Biochemist: The target is a LuxR family transcriptional regulatory protein from Nitrobacteraceae, possibly just one domain: MNVQNHALTDRQQAVCDLLIQGLSNKEISERLGISHRTVEAHRVAVFRKYGVRNVVELVRILLSTKGEVHG

The starting binder is a nanobody: QVQLVETGGGLVQPGGSLRLSCTASGFTIDIGRMHWVRQAPGKGLEWLSSISGVFGFTSYADSVKGRFTISRDNAKNTLYLQMNSLQPDDTAVYFCARADLATDSDALAYWGQGTQVTVSS

Backbone model:
Amino acid sequence: MNVQNHALTDRQQAVCDLLIQGLSNKEISERLGISHRTVEAHRVAVFRKYGVRNVVELVRILLSTKGEVHG
Amino acid sequence: QVQLVETGGGLVQPGGSLRLSCTASGFTIDIGRMHWVRQAPGKGLEWLSSISGVFGFTSYADSVKGRFTISRDNAKNTLYLQMNSLQPDDTAVYFCARADLATDSDALAYWGQGTQVTVSS
């Protein structure tokens, strides 16, 4: 079974970056100027695209992918 | 206020190289995705390359893959495009750009003024 690692939209990428830096949904909402509901929707989409359940799993998969993306 | 400023354009001979710079303010370039786009005389916009996120994943249009390299220096909040093996059909105004992260659109909303690259013998 392949990891479902599809390209993120620009906003989803921004939410992903802030999640892995440890920002809360409220902090992400304030930084990006978007609603809490929109942050949650993007968070769900990010987790779905990487096939993960939480930020810890997201960070783990991104760190392993980092080593593989640059040969 | 978001601001992007491109520099480094100029006149080069075919086969030559240039490095473009894009200095950003009002946001940090490692959050989200940054893009290079060009517009040749009398033509539409052509997407060239992007660099994404904290980890810096890159993508390229087939037309420039192998010749152009996107990179950045997060400490200087500056995006780069190294252009090698330039040919006359690379002549264009080159822009750095990003989406407006406060909207529900992927459209590129913030652009620099552009820098002219002219490849001519």
């Amino acid at each position: 079974m392949n990891v479902q690692n599809h390209a993120l939209t620009d906003r989803q990428q921004a939410v992903c970056d802030l999640l892995i830096q440890g920002l809360s949904n409220k902090e992400i909402s304030e930084r990006l100027g978007i609603s809490h509901r929109t942050v949650e929707a993007h968070r769900v989409a990010v987790f779905r695209k990487y096939g993960v359940r939480n930020v810890v799993e997201l960070v783990r998969i991104l760190l392993s992918t980092k080593g593989e993306v640059h040969g | 206020q978001v601001q992007l400023v491109e520099t480094g354009g100029g006149l080069v001979q075919p086969g030559g190289s240039l490095r473009l710079s894009c200095t950003a303010s009002g946001f940090t370039i490692d959050i989200g995705r940054m893009h290079w786009v060009r517009q040749a005389p009398g033509k539409g916009l052509e997407w060239l390359s992007s660099i994404s996120g904290v980890f810096g994943f890159t993508s390229y249009a087939d037309s420039v893959k192998g010749r152009f390299t996107i990179s950045r220096d997060n400490a200087k909040n500056t995006l780069y495009l190294q252009m090698n093996s330039l040919q006359p059909d690379d002549t264009a105004v080159y822009f750095c750009a990003r989406a407006d992260l406060a909207t529900d659109s992927d459209a590129l909303a913030y652009w620099g003024q552009g820098t002219q690259v002219t490849v001519s013998s």

How does it sit?

Structural biologist: All structures and binding outcomes here are predictions, with no measurements behind them. Numbering is sequential along each chain, not by an antibody scheme.

The nanobody meets a mostly helical surface. Its CDR1 loop bonds with the target's Asp10 and Asp17, CDR2 lays two phenylalanines around the target's Ile20, Leu62 and Lys66, and CDR3 reaches the target's Arg11 and Leu32.

Biochemist: Take binder Gly53 to Thr, in CDR2. The glycine grazes target Gln13 and Asp17. Which way does binding move?

Structural biologist: Downward, in the prediction. Threonine grazes the same pair. Binder Phe55 gains a backbone hydrogen bond to target Lys66, but binder Val54 loses its own to Asp17, and contacts with target Gln21 and Val69 disappear. The loop may need glycine's flexibility.

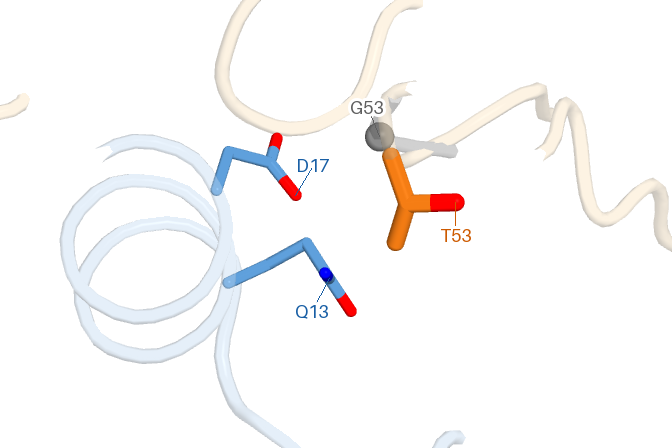
Gly53 to Thr beside Gln13 and Asp17, with the old residue gray, the new one orange and target residues blue. The close-ups each come from a single predicted structure, whose polar contacts are dashed; the discussion ignores those that don't recur across predictions.

Biochemist: In CDR1, Gly32 makes a backbone hydrogen bond to target Asp17. Is Gly32 to Tyr tolerated?

Structural biologist: No, predicted affinity is lost. The mutant cannot be placed reliably, so I can only infer that the ring lacks room.

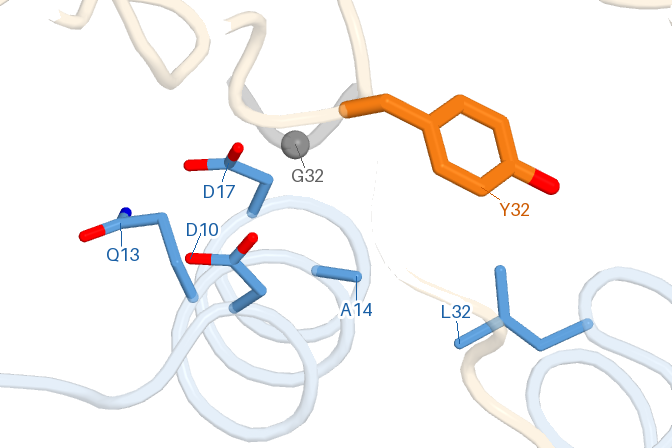
Gly32 to Tyr, with target Asp10, Gln13, Ala14 and Asp17.

Biochemist: Consider Ile31 to Val with Arg33 to Lys, both in CDR1. Isoleucine rests on target Ala14, Asp17 and Leu18; arginine forms a salt bridge with target Asp10 and bonds to Leu8's backbone. Stronger or weaker than the parent sequence, our best so far?

Structural biologist: A weaker binder, as modelled. Valine no longer reaches Asp17. Lysine keeps the Leu8 bond and touches target Asp10 and Gln13, but without the salt bridge. Either shortened side chain could be responsible.

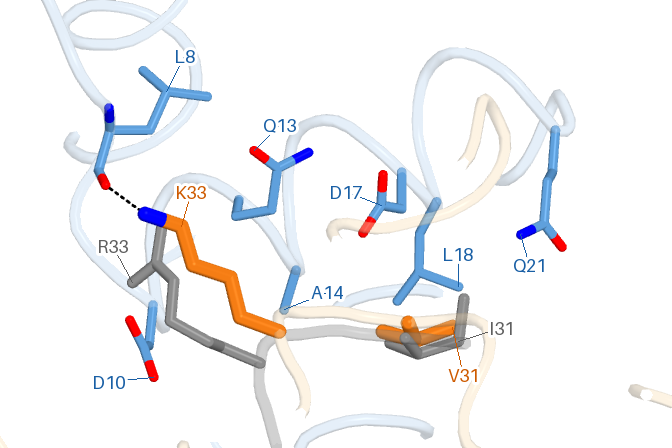
Ile31 to Val and Arg33 to Lys, with target Leu8, Asp10, Ala14, Asp17 and Leu18.

Biochemist: Where does binding go with Phe55 to Val in CDR2 plus Ala102 to Tyr in CDR3? The phenylalanine covers target Ile20, Leu62, Leu63 and Lys66; the alanine skims target Leu32, Gly33 and Ile34.

Structural biologist: It is predicted to fall, and no dependable arrangement emerges. Valine may underfill that largely hydrophobic patch, or tyrosine may crowd its surroundings.

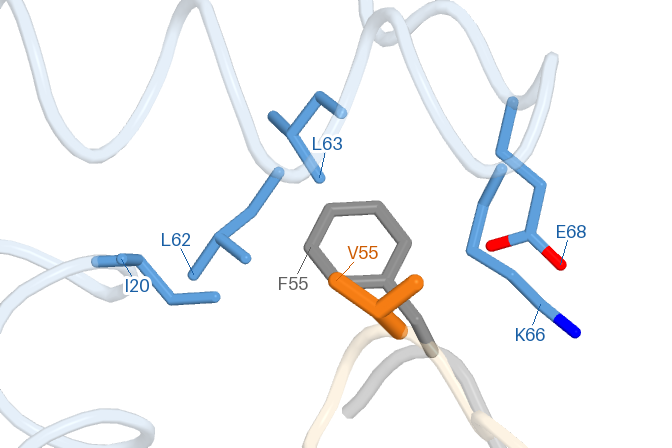
Phe55 to Val, with target Ile20, Leu62, Leu63 and Lys66.

Biochemist: CDR3's Asp104 forms a salt bridge with target Arg11. Does affinity survive Asp104 to Glu?

Structural biologist: Yes, computed affinity is about unchanged. Glutamate keeps the bridge, suggesting that either acid can reach. Binder Phe55 adds a backbone bond to target Lys66, without evident benefit. Aspartate stays.

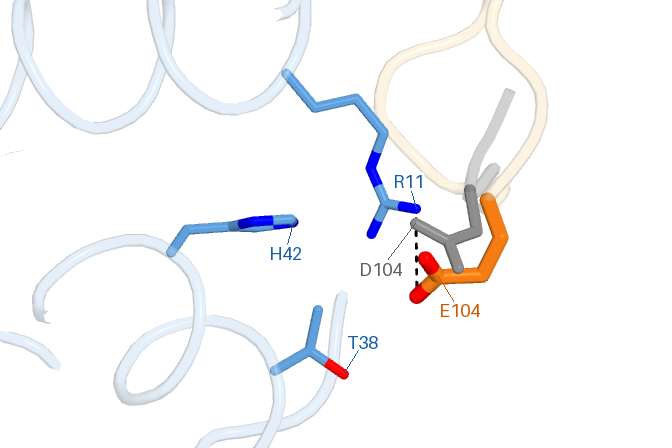
Asp104 to Glu, with target Arg11, Thr38 and His42.

Biochemist: Now Gly32 to Asn with Ser52 to Asn. The glycine has that Asp17 bond, and the serine, in CDR2, lies against target Gln13. Is this mutant stronger or weaker?

Structural biologist: Far weaker, by prediction. Its placement is uncertain, though both larger side chains might crowd the target helix.

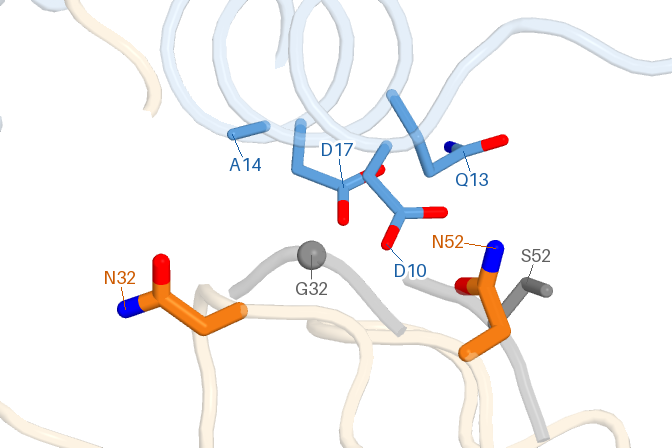
Gly32 to Asn and Ser52 to Asn, with target Asp10, Gln13, Ala14 and Asp17.

Biochemist: And which direction for Gly32 to Asn alone, at that same backbone contact?

Structural biologist: Predicted binding drops, again without a trustworthy structure. The loss is smaller than the pair's, which suggests that Asn52 adds harm in that combination.

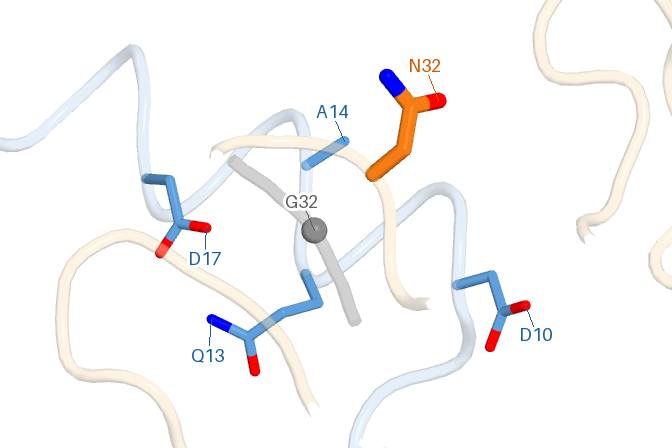
Gly32 to Asn, with target Asp10, Gln13, Ala14 and Asp17.

Biochemist: Binder His35, in CDR1, makes a hydrogen bond to target Asp10. Is His35 to Asp tolerated without loss of affinity?

Structural biologist: No, predicted affinity falls sharply, and the modelled complex is too uncertain to show new contacts. An acid facing target Asp10 would probably replace the hydrogen bond with repulsion between like charges.

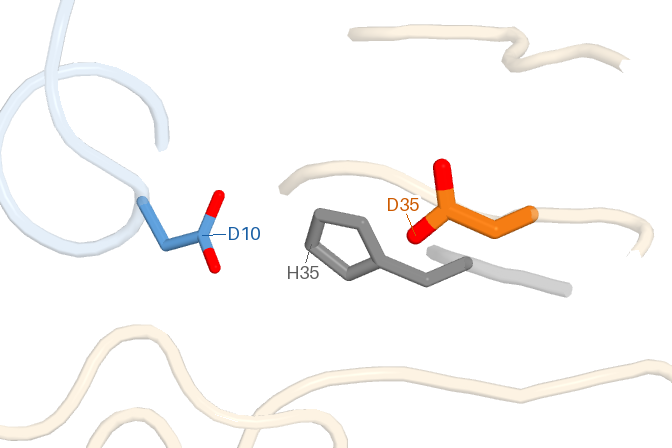
His35 to Asp, with target Asp10.

Biochemist: CDR2's Val54 touches target Asp17, Ile20 and Gln21, with a backbone bond to Asp17. CDR3's Thr103 has a backbone bond to target Arg11. Does Val54 to Thr with Thr103 to Ser make a stronger or weaker binder?

Structural biologist: A stronger one is predicted, so both edits enter the parent sequence. Both backbone bonds persist, while Thr54 packs only against Ile20. A hydroxyl may suit the polar surroundings, but the contacts neither explain the gain nor single out an edit.

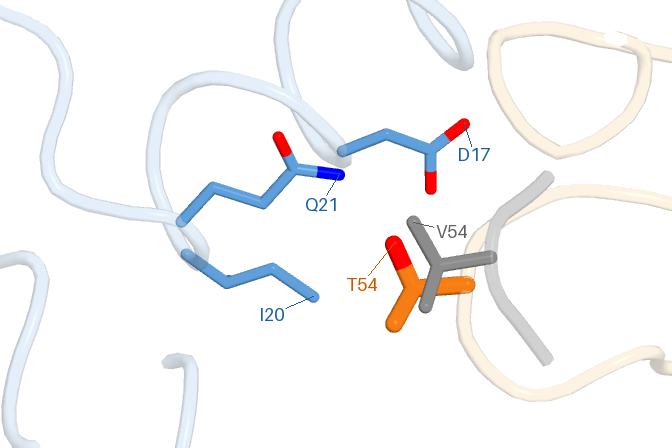
Val54 to Thr, with target Asp17, Ile20 and Gln21.

Biochemist: Which way does binding go with Gly53 to Tyr, where the binder lightly brushes target Gln13 and Asp17?

Structural biologist: It is expected to weaken. Tyrosine hardly meets Asp17, and binder Thr54 loses its backbone bond there. A new salt bridge from binder Asp30 to target Arg31 does not compensate. Both replacements of Gly53 cost the neighboring bond, which points to loop shape.

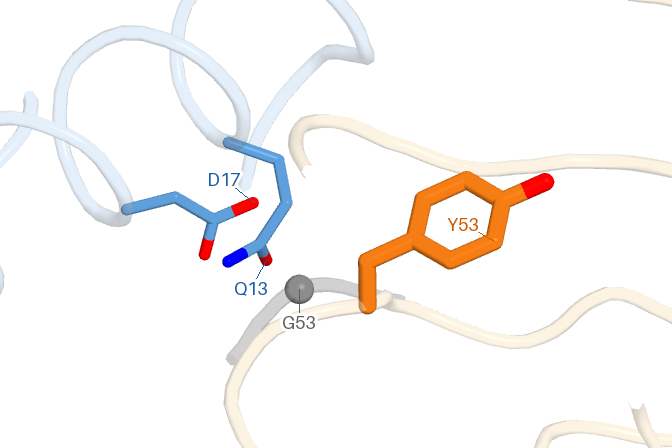
Gly53 to Tyr, with target Gln13 and Asp17.

Biochemist: Can the binder take Thr58 to Pro plus Leu101 to Phe? The CDR2 threonine has no lasting target contact; the CDR3 leucine sits against target Asp10, Arg11, Ala14 and Leu32.

Structural biologist: Yes, computed affinity even improves, and both edits are carried forward. Proline makes no steady contact either, and phenylalanine keeps leucine's partners. The aromatic ring may fill the site better, or proline may stiffen CDR2; their effects are not separated.

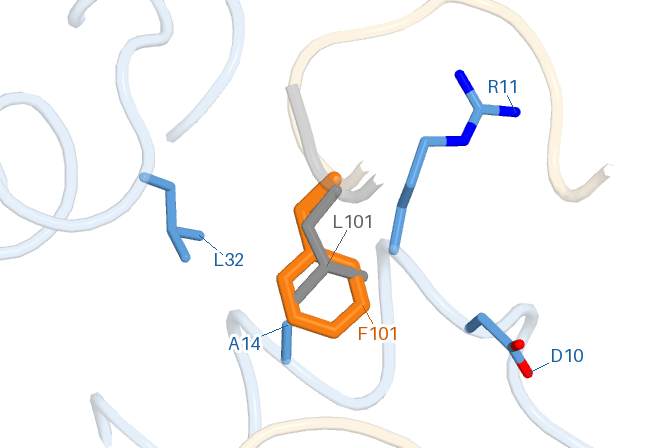
Leu101 to Phe, with target Asp10, Arg11, Ala14 and Leu32.

Biochemist: Consider Phe101 to Arg at that site, together with Thr28 to Ile, a CDR1 position without stable target contact. Is the mutant stronger or weaker?

Structural biologist: Weaker, as modelled. Ile28 remains unengaged. Arg101 trades the packing for a salt bridge to target Asp10 and a backbone bond to Arg11. Meanwhile, binder Arg33 loses its bridge to Asp10, His35 its hydrogen bond to Asp10, and Asp106 its bridge to Arg11. The added charge seems to disrupt an existing network.

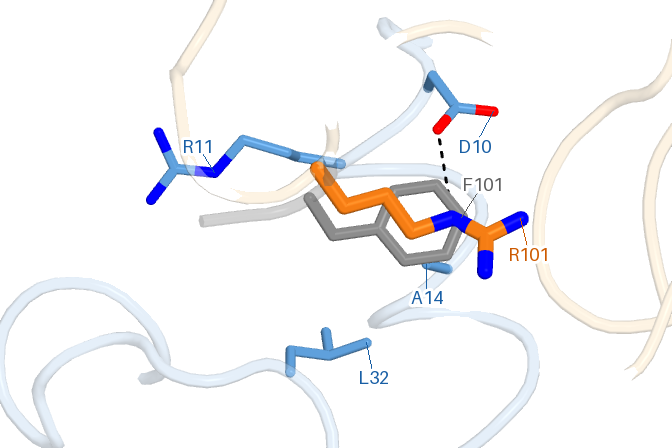
Phe101 to Arg, with target Asp10, Arg11, Ala14 and Leu32.

Biochemist: Take Asp30 to His in CDR1 with Ala102 to Leu. The aspartate just reaches target Asp17 and Gln21, and the alanine skims target Leu32 through Ile34. How does binding shift?

Structural biologist: Downward, the prediction says. Histidine stays peripheral. Leucine settles against target Gly33, while binder Phe101 loses contact with target Asp10. Extra bulk may displace the neighboring ring, though histidine could also contribute.

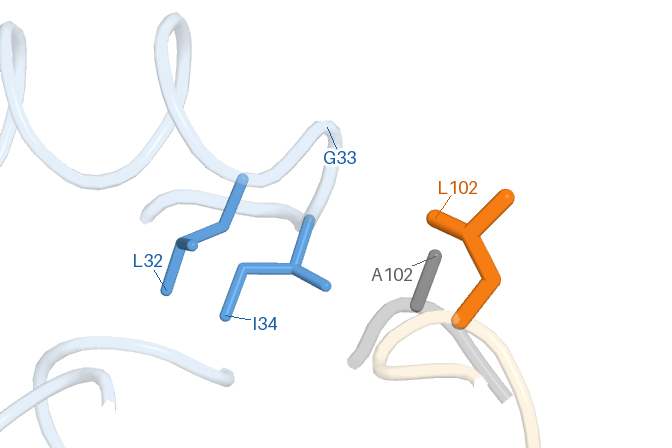
Ala102 to Leu, with target Leu32, Gly33 and Ile34.

Biochemist: Is Gly32 to Leu plus Phe101 to Tyr tolerated? These change the glycine bonded to target Asp17 and the ring lying on target Asp10, Arg11, Ala14 and Leu32.

Structural biologist: No, predicted affinity falls steeply, with no credible placement. That fits the other replacements of binder Gly32, but tyrosine's share is unknown.

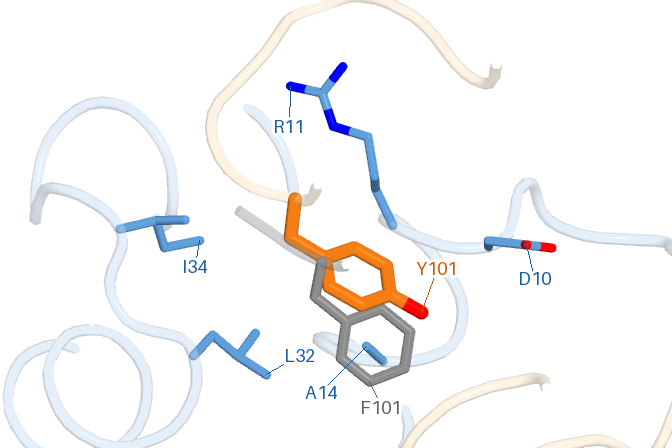
Phe101 to Tyr, with target Asp10, Arg11, Ala14 and Leu32.

Biochemist: In the current parent sequence, Thr54 bonds to target Asp17 through both backbone and side chain. Does Thr54 to Tyr give a stronger binder or a weaker one?

Structural biologist: Neither; it is expected to bind about equally. Tyrosine keeps the backbone bond and leans on target Ile20 and Gln21, perhaps offsetting the lost side-chain bond. Threonine is retained.

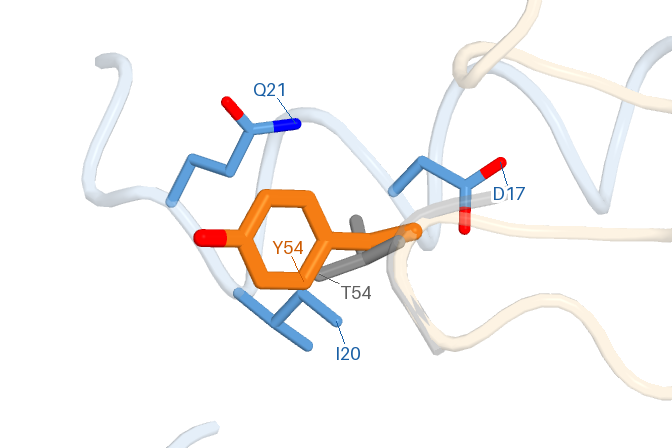
Thr54 to Tyr, with target Asp17, Ile20 and Gln21.

Biochemist: What of Asp30 to Asn with Ser105 to Gln? The aspartate grazes target Asp17 and Gln21, and the CDR3 serine grazes target Arg11. Where does binding move?

Structural biologist: Nowhere much; it is predicted to stay about flat. Both contacts remain marginal, probably leaving room for such modest polar changes. The parent sequence stands.

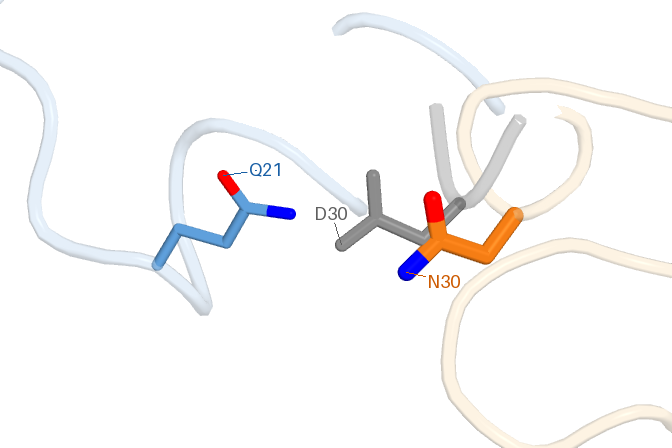
Asp30 to Asn, with target Gln21.

Biochemist: Binder Ser52 rests against target Gln13. Is Ser52 to Thr tolerated?

Structural biologist: Yes, predicted affinity even rises, and the edit is kept. Threonine touches the same Gln13, so no new partner explains it. Its extra methyl may improve the fit or steady the loop, where asparagine's longer amide may intrude.

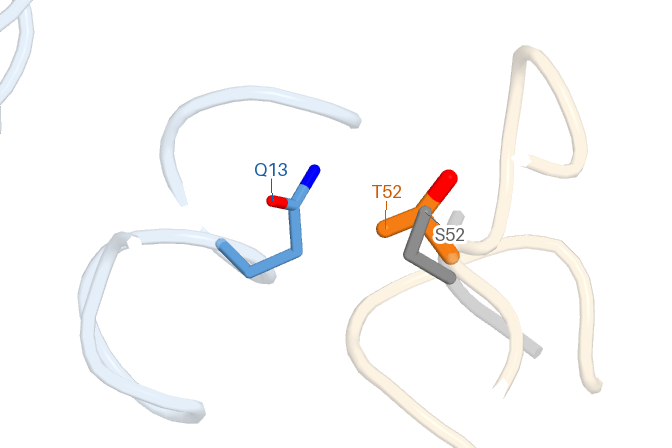
Ser52 to Thr, with target Gln13.

Biochemist: Which design is best overall?

Structural biologist: The one carrying Ser52 to Thr, Val54 to Thr, Thr58 to Pro, Leu101 to Phe and Thr103 to Ser: QVQLVETGGGLVQPGGSLRLSCTASGFTIDIGRMHWVRQAPGKGLEWLSSITGTFGFPSYADSVKGRFTISRDNAKNTLYLQMNSLQPDDTAVYFCARADFASDSDALAYWGQGTQVTVSS

It is predicted to bind far better than the starting design, with moderate confidence in the modelled interface.

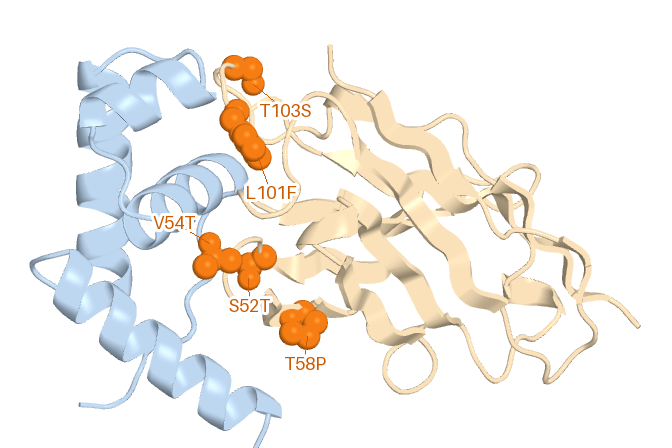
The whole final complex, with the target pale blue, the binder pale orange and side chains that differ from the start as orange spheres.

Biochemist: So what does this target want from a binder?

Structural biologist: The predictions favor polar partners for its charged helix. Binder Arg33 and His35 hold target Asp10, binder Gly32 and Thr54 hold target Asp17, and binder Ser103, Asp104 and Asp106 engage target Arg11.

Around these bonds, they favor hydrophobic packing: binder Ile31 on target Leu18, Phe55 and Phe57 around target Leu62 and Lys66, and Phe101 by target Ala14 and Leu32. Compact Thr52 against target Gln13 is the only gain traced to a single edit.

They disfavor replacing binder Gly32 or Gly53, or turning His35 into aspartate. Mutants that shrink Phe55, enlarge Ala102 or put a positive charge at 101 also fare worse, though each carries a second edit. The binder's polar network around target Asp10 appears best left intact.